Changing a nanobody against CutA, one round at a time

The target is the divalent-cation tolerance protein CutA from Pleistophoridae.
Target sequence: MDFPIIIFTTFPNEKEADSILKTLLDKKLVACAQKTFQVESKYLWNGRVETDREVQTKMTTFHGYIPQIERVMSEMHSYDVYQFIVVKLDYVNEKYLKWMKEVIDSNKE
Starting nanobody, numbered in sequence from its first residue: QVQLVETGGGLVQPGGSLRLSCTASGFTFSNYSMTWYRQAPGKQRELVAVIKADGIIKNYTDSVRGRFTISRDNTKNMVYLQMNSLKPEDTAVYYCNVPRPQSWGQGTQVTVSS

Computed backbone of the complex, before any changes:
Amino acid sequence: MDFPIIIFTTFPNEKEADSILKTLLDKKLVACAQKTFQVESKYLWNGRVETDREVQTKMTTFHGYIPQIERVMSEMHSYDVYQFIVVKLDYVNEKYLKWMKEVIDSNKE
Amino acid sequence: QVQLVETGGGLVQPGGSLRLSCTASGFTFSNYSMTWYRQAPGKQRELVAVIKADGIIKNYTDSVRGRFTISRDNTKNMVYLQMNSLKPEDTAVYYCNVPRPQSWGQGTQVTVSS
């Protein structure tokens, strides 16, 4: 049985984020997404702490769509190593969950 | 220290071609994806093309697909943008970029006008 998830990822700018989110939404692979711009990311890279300004995105969907979403990400994301972190949702209120199912399944081929 | 230097910009008539080059130094070039961005006057900087580290996976913004080709030479630390069938709307400053950790070149001007 499929279950609801949140996917967290980051992008180098709003244009890339918008392009990829539009593709995912048009393909009905995610039900909705939120952008936070701009976040300051600190991370280890080649033994140093690097700092970048990024766009953080939270996407709400179902677990079964992960392979298709990863294909879009691998093709369109400009990073070689991009964040793709999945959180399983313990609870989603009934009306929202029904809405998620309706929008994702409405034009499934 | 990462350095990116773009060359090859210029004035060209509509329908013409230009080849942009970007020389990279200060990092292990073959491990990194490279991008071209452009910025027209009064507009936001926009992604033009991406080439992944292996040189195989490439992606383009819709407005240049089929006209522009991104390529790289990992032995020379170079990334290229071949621009064919140029249009006035391609007029912009073109930037070479390493997406992560983010670094930018100074840009090269491309002007397409009759």
Every structure and every effect on binding described here comes from a prediction model; none was measured in a laboratory.

Round 1. What happens when the starting design, the first parent, takes the replacement proline 99 to threonine in CDR3, the third binding loop?
Prediction: the variant ranks worse than the parent, which stays in place. In the parent, Pro99 rests against the target's Ser78 and Tyr79. For Thr99 the model offers no dependable placement, so its contacts cannot be read and the reason stays open.

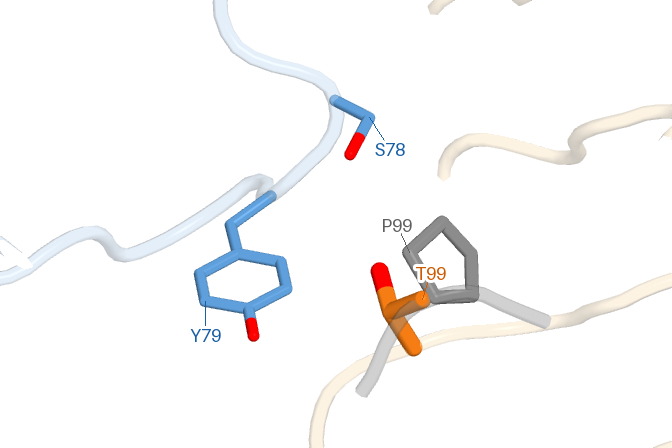
Close-up of proline 99 to threonine, with the old side chain in gray, the new one in orange and the target's Ser78 and Tyr79 in blue. Each close-up shows one of several predicted models, with close polar atoms joined by dashes; only those that persist from model to model count as bonds in the text.

Round 2. Can the same parent take four replacements together: serine 33 to lysine in CDR1, and proline 99 to tyrosine, arginine 100 to glutamine and glutamine 102 to phenylalanine in CDR3?
Prediction: this set underperforms the parent in silico and is dropped. The parent's Ser33 hydrogen-bonds with the target's Asp80, Pro99 lies on Ser78 and Tyr79, and Gln102 only grazes Pro12 and Asp52. Arg100 lies along Tyr43, Trp45 and Tyr79 and forms a salt bridge with Glu54. The variant's own pose is unreliable. One likely cost is the loss of Arg100's positive charge opposite Glu54, though the four changes cannot be separated.

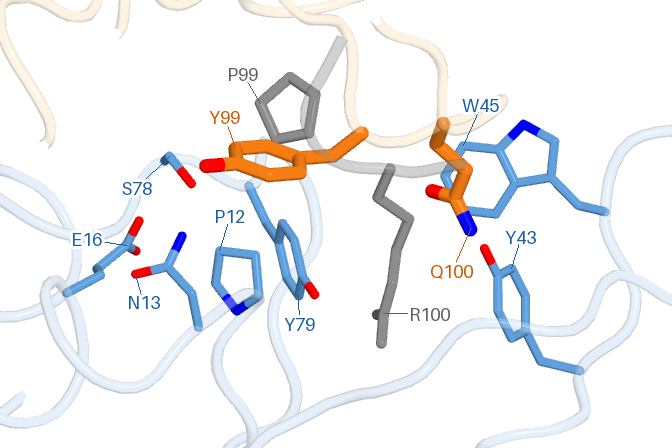
Close-up of arginine 100 to glutamine and proline 99 to tyrosine, laid onto the earlier design's pose, with target residues Pro12, Asn13, Glu16, Tyr43, Trp45, Ser78 and Tyr79.

Round 3. What if the parent instead takes threonine 35 to valine in CDR1, valine 50 to phenylalanine in CDR2, and proline 99 to glutamate and glutamine 102 to arginine in CDR3?
Prediction: the combination is advantageous, and all four replacements carry forward into a new parent. Val50 touched only the target's Ser78, whereas Phe50 also covers Met76 and His77. Glu99 keeps Tyr79 and trades Ser78 for Pro12. The Arg102 side chain hydrogen-bonds to the backbone of Pro12 and Arg53. Val35 loses a slight contact with Ser78. Phenylalanine's larger hydrophobic surface probably helps, but the round does not show which replacement matters most.

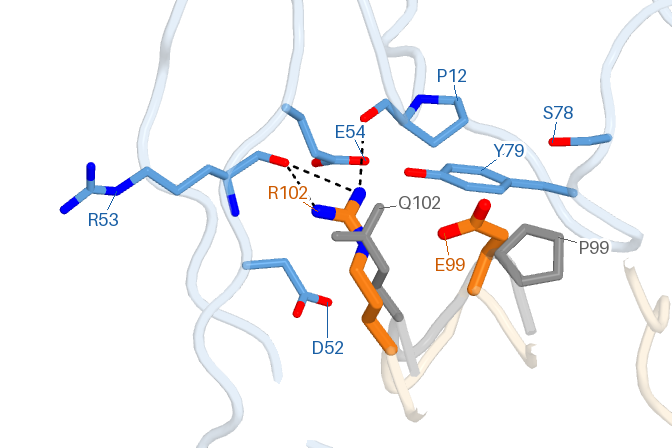
Close-up of glutamine 102 to arginine and proline 99 to glutamate, with target residues Pro12, Asp52, Arg53, Glu54, Ser78 and Tyr79.

Round 4. How does the new parent respond to serine 33 to alanine in CDR1 together with asparagine 59 to arginine in CDR2?
Prediction: affinity increases, and both replacements are kept. Ser33's side chain had hydrogen bonds with Asp80 and with the backbone of Ser78 and Asp80; Ala33 gives these up but still rests on Asp80. Asn59's side-chain bond to the backbone of Glu75 gives way to Arg59 lying against Met76. The binder's Lys52 also settles against Asp80, where opposite charges plausibly help. Credit belongs to the pair, not to either one.

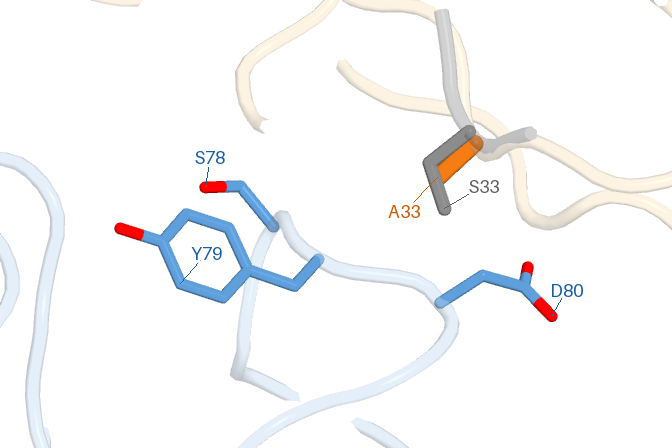
Close-up of serine 33 to alanine, with target residues Ser78, Tyr79 and Asp80.

Round 5. Is tyrosine 32 to lysine, a single replacement in CDR1, an improvement on this parent?
Prediction: yes, the lysine outperforms the tyrosine in silico and joins the parent. That is not obvious from the contacts, because Tyr32 hydrogen-bonded with the target's Trp45 and Lys32 only brushes Trp45 and Asp80. Nearby, Ala33 gains contact with Tyr79, while Glu99 comes close to the like-charged Asp52. A positive charge near the acidic Asp80 may be part of the benefit.

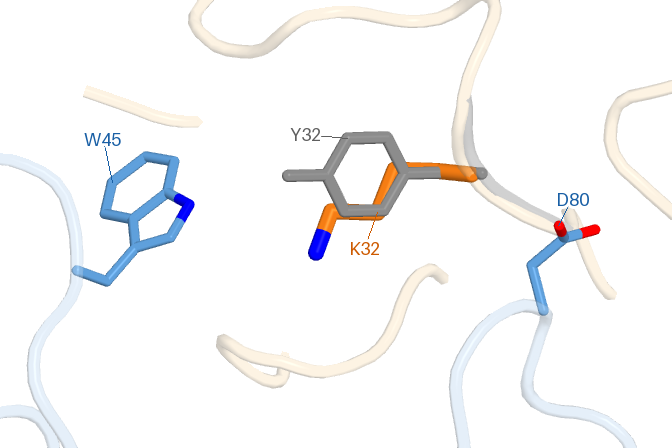
Close-up of tyrosine 32 to lysine, with target residues Trp45 and Asp80.

Round 6. Could larger side chains add more, with glycine 26 to serine and asparagine 31 to arginine in CDR1, and phenylalanine 50 to tryptophan and isoleucine 57 to tyrosine in CDR2?
Prediction: the set is strongly damaging, ranking far below the parent, which is retained. In the parent, Phe50 covers Met76, His77 and Ser78, while Gly26, Asn31 and Ile57 make only marginal contact with the target. The variant has no trustworthy pose to compare. Crowding is a reasonable suspicion, since every replacement is bigger than the residue it displaces, but no single one can be blamed.

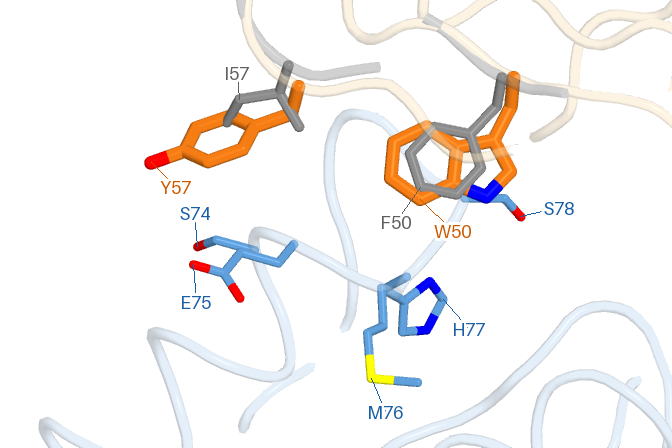
Close-up of phenylalanine 50 to tryptophan and isoleucine 57 to tyrosine, with target residues Ser74, Glu75, Met76, His77 and Ser78.

Round 7. Does the parent accept modest growth, through alanine 33 to valine in CDR1 and alanine 53 to threonine in CDR2?
Prediction: no, affinity decreases by a large margin and the parent holds. Val33 keeps Tyr79 and Asp80 and adds Ser78. Against that, Ala53's backbone hydrogen bond to Asp80 disappears, Lys52 comes away from Tyr79 and Asp80, and Phe27 leaves Trp45. The added bulk may disturb a close fit, though the two replacements were tried only together.

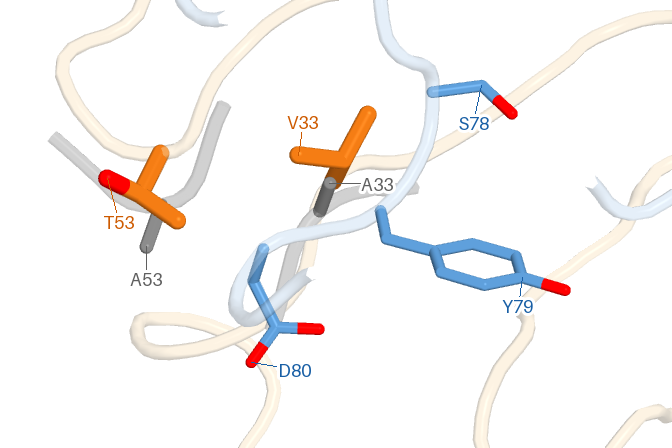
Close-up of alanine 33 to valine and alanine 53 to threonine, with target residues Ser78, Tyr79 and Asp80.

Round 8. What do two subtle CDR2 replacements do, phenylalanine 50 to tyrosine and alanine 53 to glycine?
Prediction: the pair is computed to be highly unfavorable, and neither is adopted. Yet Tyr50 still covers Met76, His77 and Ser78, and its side chain adds hydrogen bonds to the backbone of Glu75 and Met76. Gly53 keeps the backbone bond to Asp80. The only visible loss is Lys52's contact with Asp80, which hardly accounts for so large a drop.

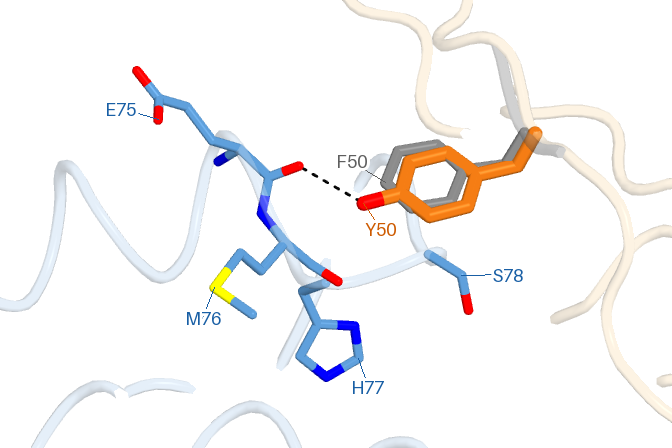
Close-up of phenylalanine 50 to tyrosine, with target residues Glu75, Met76, His77 and Ser78.

Round 9. How much depends on the CDR3 arginine, tested by arginine 102 to threonine alone?
Prediction: the threonine variant ranks worse, so Arg102 remains. The backbone of residue 102 keeps its hydrogen bond to Asp52, and Thr102's side chain adds another to the same residue. What goes missing is Arg102's side-chain bonding to the backbone of Pro12 and Arg53. Threonine is shorter and uncharged, which probably explains the loss.

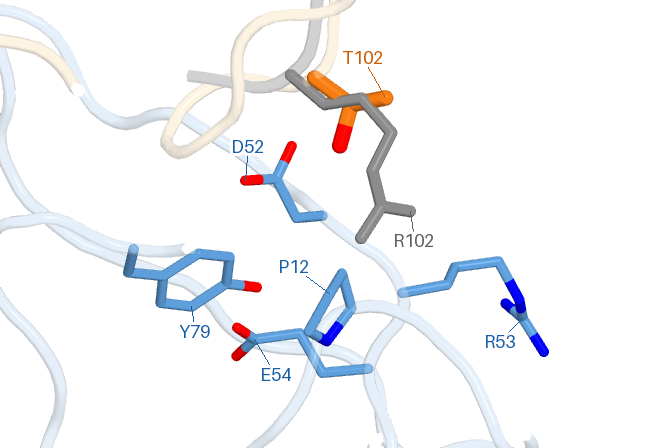
Close-up of arginine 102 to threonine, with target residues Pro12, Asp52, Arg53, Glu54 and Tyr79.

Round 10. Can a polar side chain serve in the middle of CDR2, with phenylalanine 50 to glutamine as the only replacement?
Prediction: it is severely damaging, and the parent keeps its phenylalanine. Gln50's side chain hydrogen-bonds to the backbone of Met76 and still meets Ser78, but the broad cover over Met76 and His77 is gone. Ala33 also loses Tyr79, and Lys52 loses Tyr79 and Asp80. A polar amide seems a poor substitute for a hydrophobic ring here.

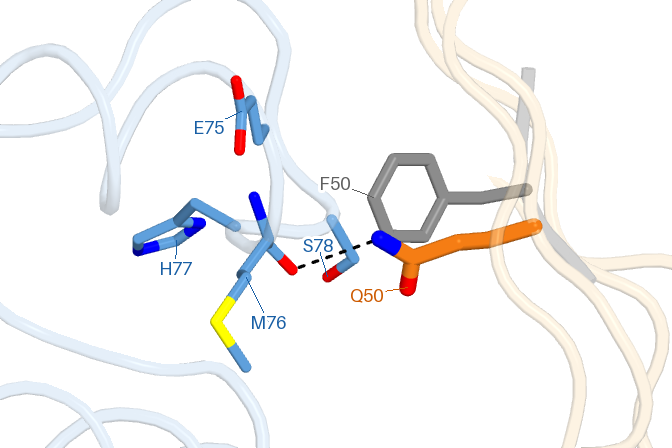
Close-up of phenylalanine 50 to glutamine, with target residues Glu75, Met76, His77 and Ser78.

Round 11. Are four conservative replacements harmless: glycine 26 to alanine and phenylalanine 27 to leucine in CDR1, isoleucine 57 to valine in CDR2, and arginine 102 to lysine in CDR3?
Prediction: far from it; the variant ranks much worse and is set aside. Phe27 rested on the target's Trp45, and Leu27 makes no lasting contact. Lys102 merely skims Pro12, Tyr43 and Asp52, without Arg102's hydrogen bonds. Ala26 loses a faint touch on Trp45, and Val57 behaves like Ile57. Leucine's lack of an aromatic ring to set against Trp45 may contribute, but the effects are mixed together.

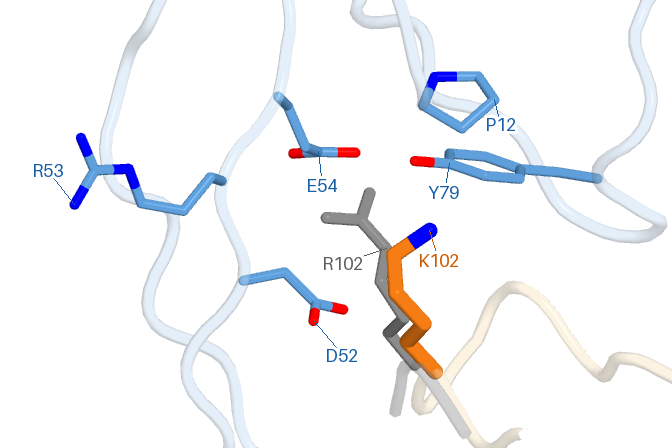
Close-up of arginine 102 to lysine, with target residues Pro12, Asp52, Arg53, Glu54 and Tyr79.

Round 12. What follows from asparagine 31 to serine and valine 35 to isoleucine in CDR1, isoleucine 57 to leucine in CDR2, and glutamate 99 to lysine in CDR3?
Prediction: a large loss of affinity, leaving the parent unchanged. Parent Glu99 sits on Pro12 and Tyr79, uncomfortably near the like-charged Asp52, so a positive lysine might have looked attractive. The variant has no reliable pose, and nothing in the contacts says which replacement does the harm.

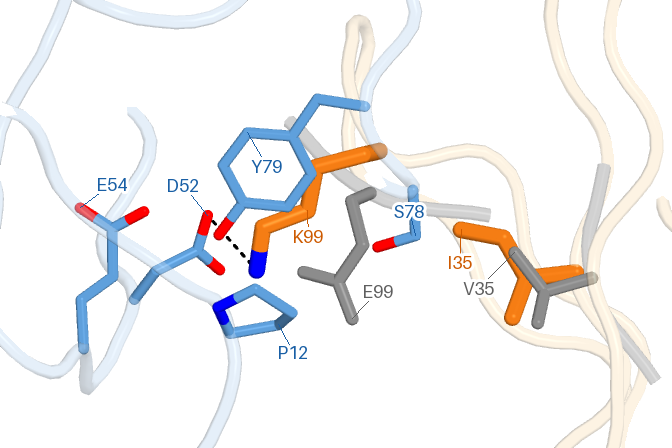
Close-up of glutamate 99 to lysine and valine 35 to isoleucine, with target residues Pro12, Asp52, Glu54, Ser78 and Tyr79.

Round 13. Suppose alanine 33 returns to serine in CDR1, arginine 59 to asparagine in CDR2 and glutamate 99 to proline in CDR3, with alanine 53 to lysine in CDR2 as well?
Prediction: the combination is tolerated very poorly, falling far behind the parent. Ser33 gains hydrogen bonds with Asp80 but leaves Tyr79. Lys53 loses the backbone bond to Asp80, Asn59 has only a light touch on Glu75 and Met76, and Pro99 keeps Tyr79 but not Pro12. Phe27 and Lys52 lose contacts too, while Arg102 gains a hydrogen bond with Tyr79. The new polar bonds apparently do not repay the losses.

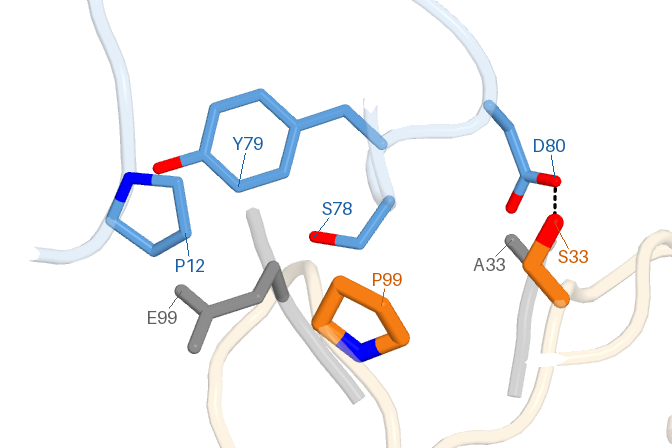
Close-up of alanine 33 to serine and glutamate 99 to proline, with target residues Pro12, Ser78, Tyr79 and Asp80.

Round 14. Does the parent still need its newer residues at alanine 33 to serine in CDR1 and phenylalanine 50 to valine in CDR2?
Prediction: reversing both is strongly unfavorable, and the parent stands. Ser33 again hydrogen-bonds with Asp80, and Arg59's side chain gains a bond to the backbone of Met76. But Val50 reaches only Ser78, Ser33 misses Tyr79, and Lys52 leaves Tyr79 and Asp80. Valine's smaller surface is a likely factor, within a joint result.

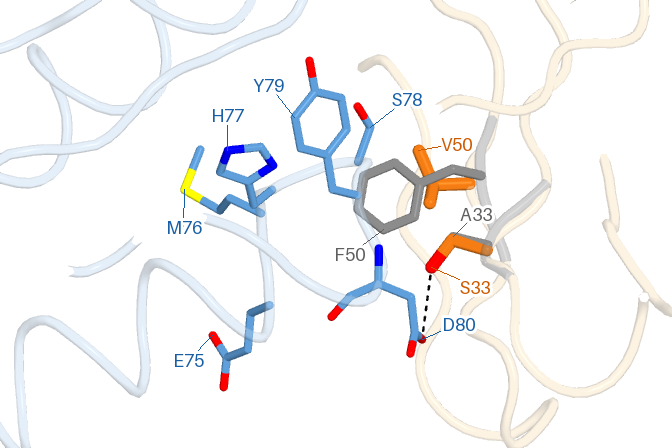
Close-up of alanine 33 to serine and phenylalanine 50 to valine, with target residues Glu75, Met76, His77, Ser78, Tyr79 and Asp80.

Round 15. What is the CDR2 arginine worth, judged by arginine 59 to glycine alone?
Prediction: the glycine variant underperforms in silico, so Arg59 is retained. Arg59 lies against the target's Met76; Gly59 has no side chain and makes no steady contact, which plausibly explains the decline.

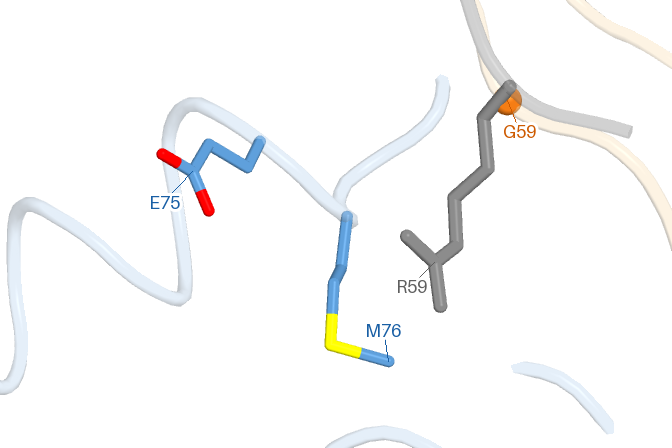
Close-up of arginine 59 to glycine, with target residues Glu75 and Met76.

Round 16. Does asparagine 31 to serine matter when it is made alone in CDR1?
Prediction: it is neutral, ranking level with the parent, and is not carried forward. Both Asn31 and Ser31 have only a glancing contact with Asp80, so little seems to depend on this side chain.

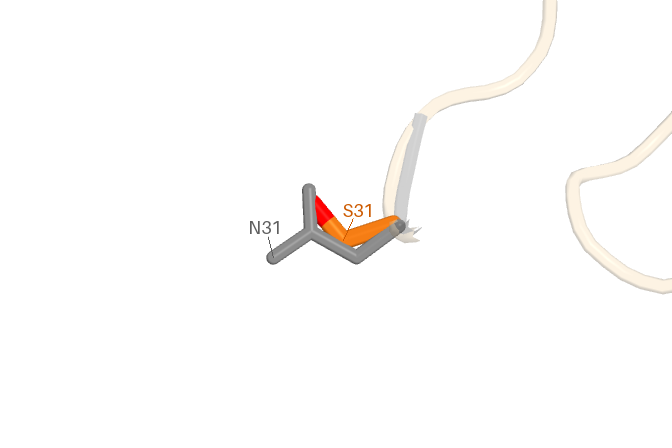
Close-up of asparagine 31 to serine, where no target residue is close enough to be drawn.

Round 17. Can the parent take alanine 33 to arginine in CDR1 with arginine 102 to tryptophan in CDR3?
Prediction: affinity falls sharply, and the parent is kept. Ala33 rests on Tyr79 and Asp80, and Arg102 hydrogen-bonds to Pro12, Asp52 and Arg53. The variant's placement is too uncertain to read. Arginine is far larger than alanine, so crowding at 33 is possible, but the two effects are not separated.

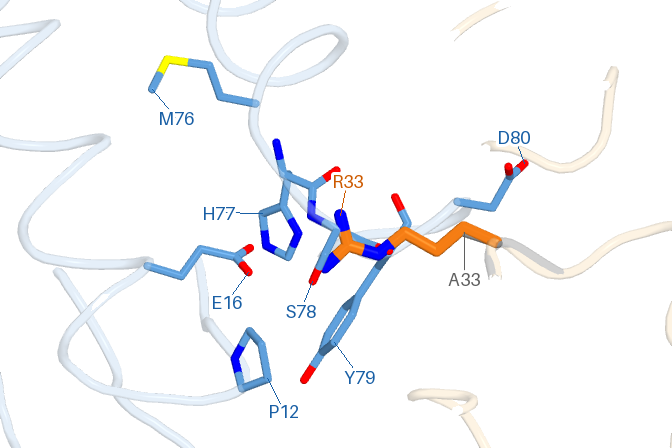
Close-up of alanine 33 to arginine, laid onto the earlier design's pose, with target residues Pro12, Glu16, Met76, His77, Ser78, Tyr79 and Asp80.

The best design overall is the parent that emerged from round 5, predicted to rank far better than the starting nanobody. It carries Lys32, Ala33, Val35, Phe50, Arg59, Glu99 and Arg102.
Final sequence: QVQLVETGGGLVQPGGSLRLSCTASGFTFSNKAMVWYRQAPGKQRELVAFIKADGIIKRYTDSVRGRFTISRDNTKNMVYLQMNSLKPEDTAVYYCNVERPRSWGQGTQVTVSS

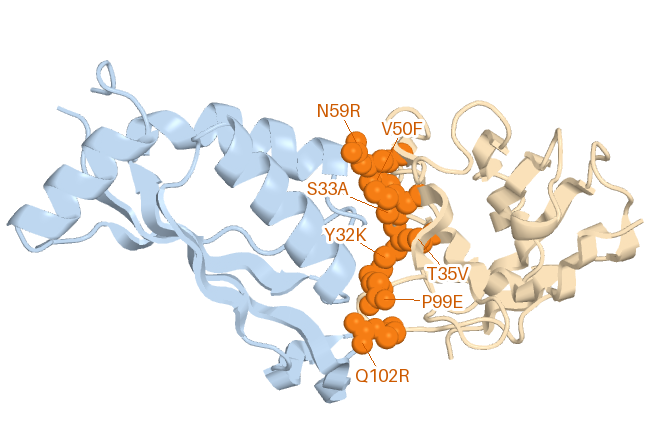
The whole final complex, with the target in pale blue, the binder in pale orange and the side chains that differ from the start as orange spheres.

What does this target want from a binder? The predictions favor a large hydrophobic ring at position 50, over Met76, His77 and Ser78. Phenylalanine is the best found; glutamine fails alone, while valine, tyrosine and tryptophan fail in company. They favor arginine at 102, near Pro12, Asp52 and Arg53, and at 59, against Met76, since single replacements there rank worse. Lysine at 32 beats tyrosine on its own, and position 31 tolerates serine.

Other lessons are less certain because the replacements came in groups. Position 33 seems to suit a small alanine beside Tyr79 and Asp80; serine, valine and arginine all sit in losing sets. Alanine 53 is best left alone, as its backbone bonds to Asp80. Glutamate at 99 belongs to the winning combination, despite its closeness to Asp52. Arg100, paired with Glu54, and Phe27, on Trp45, look worth keeping. Avoid trading cover over Met76 and His77 for a few polar bonds, and avoid adding bulk at several positions at once.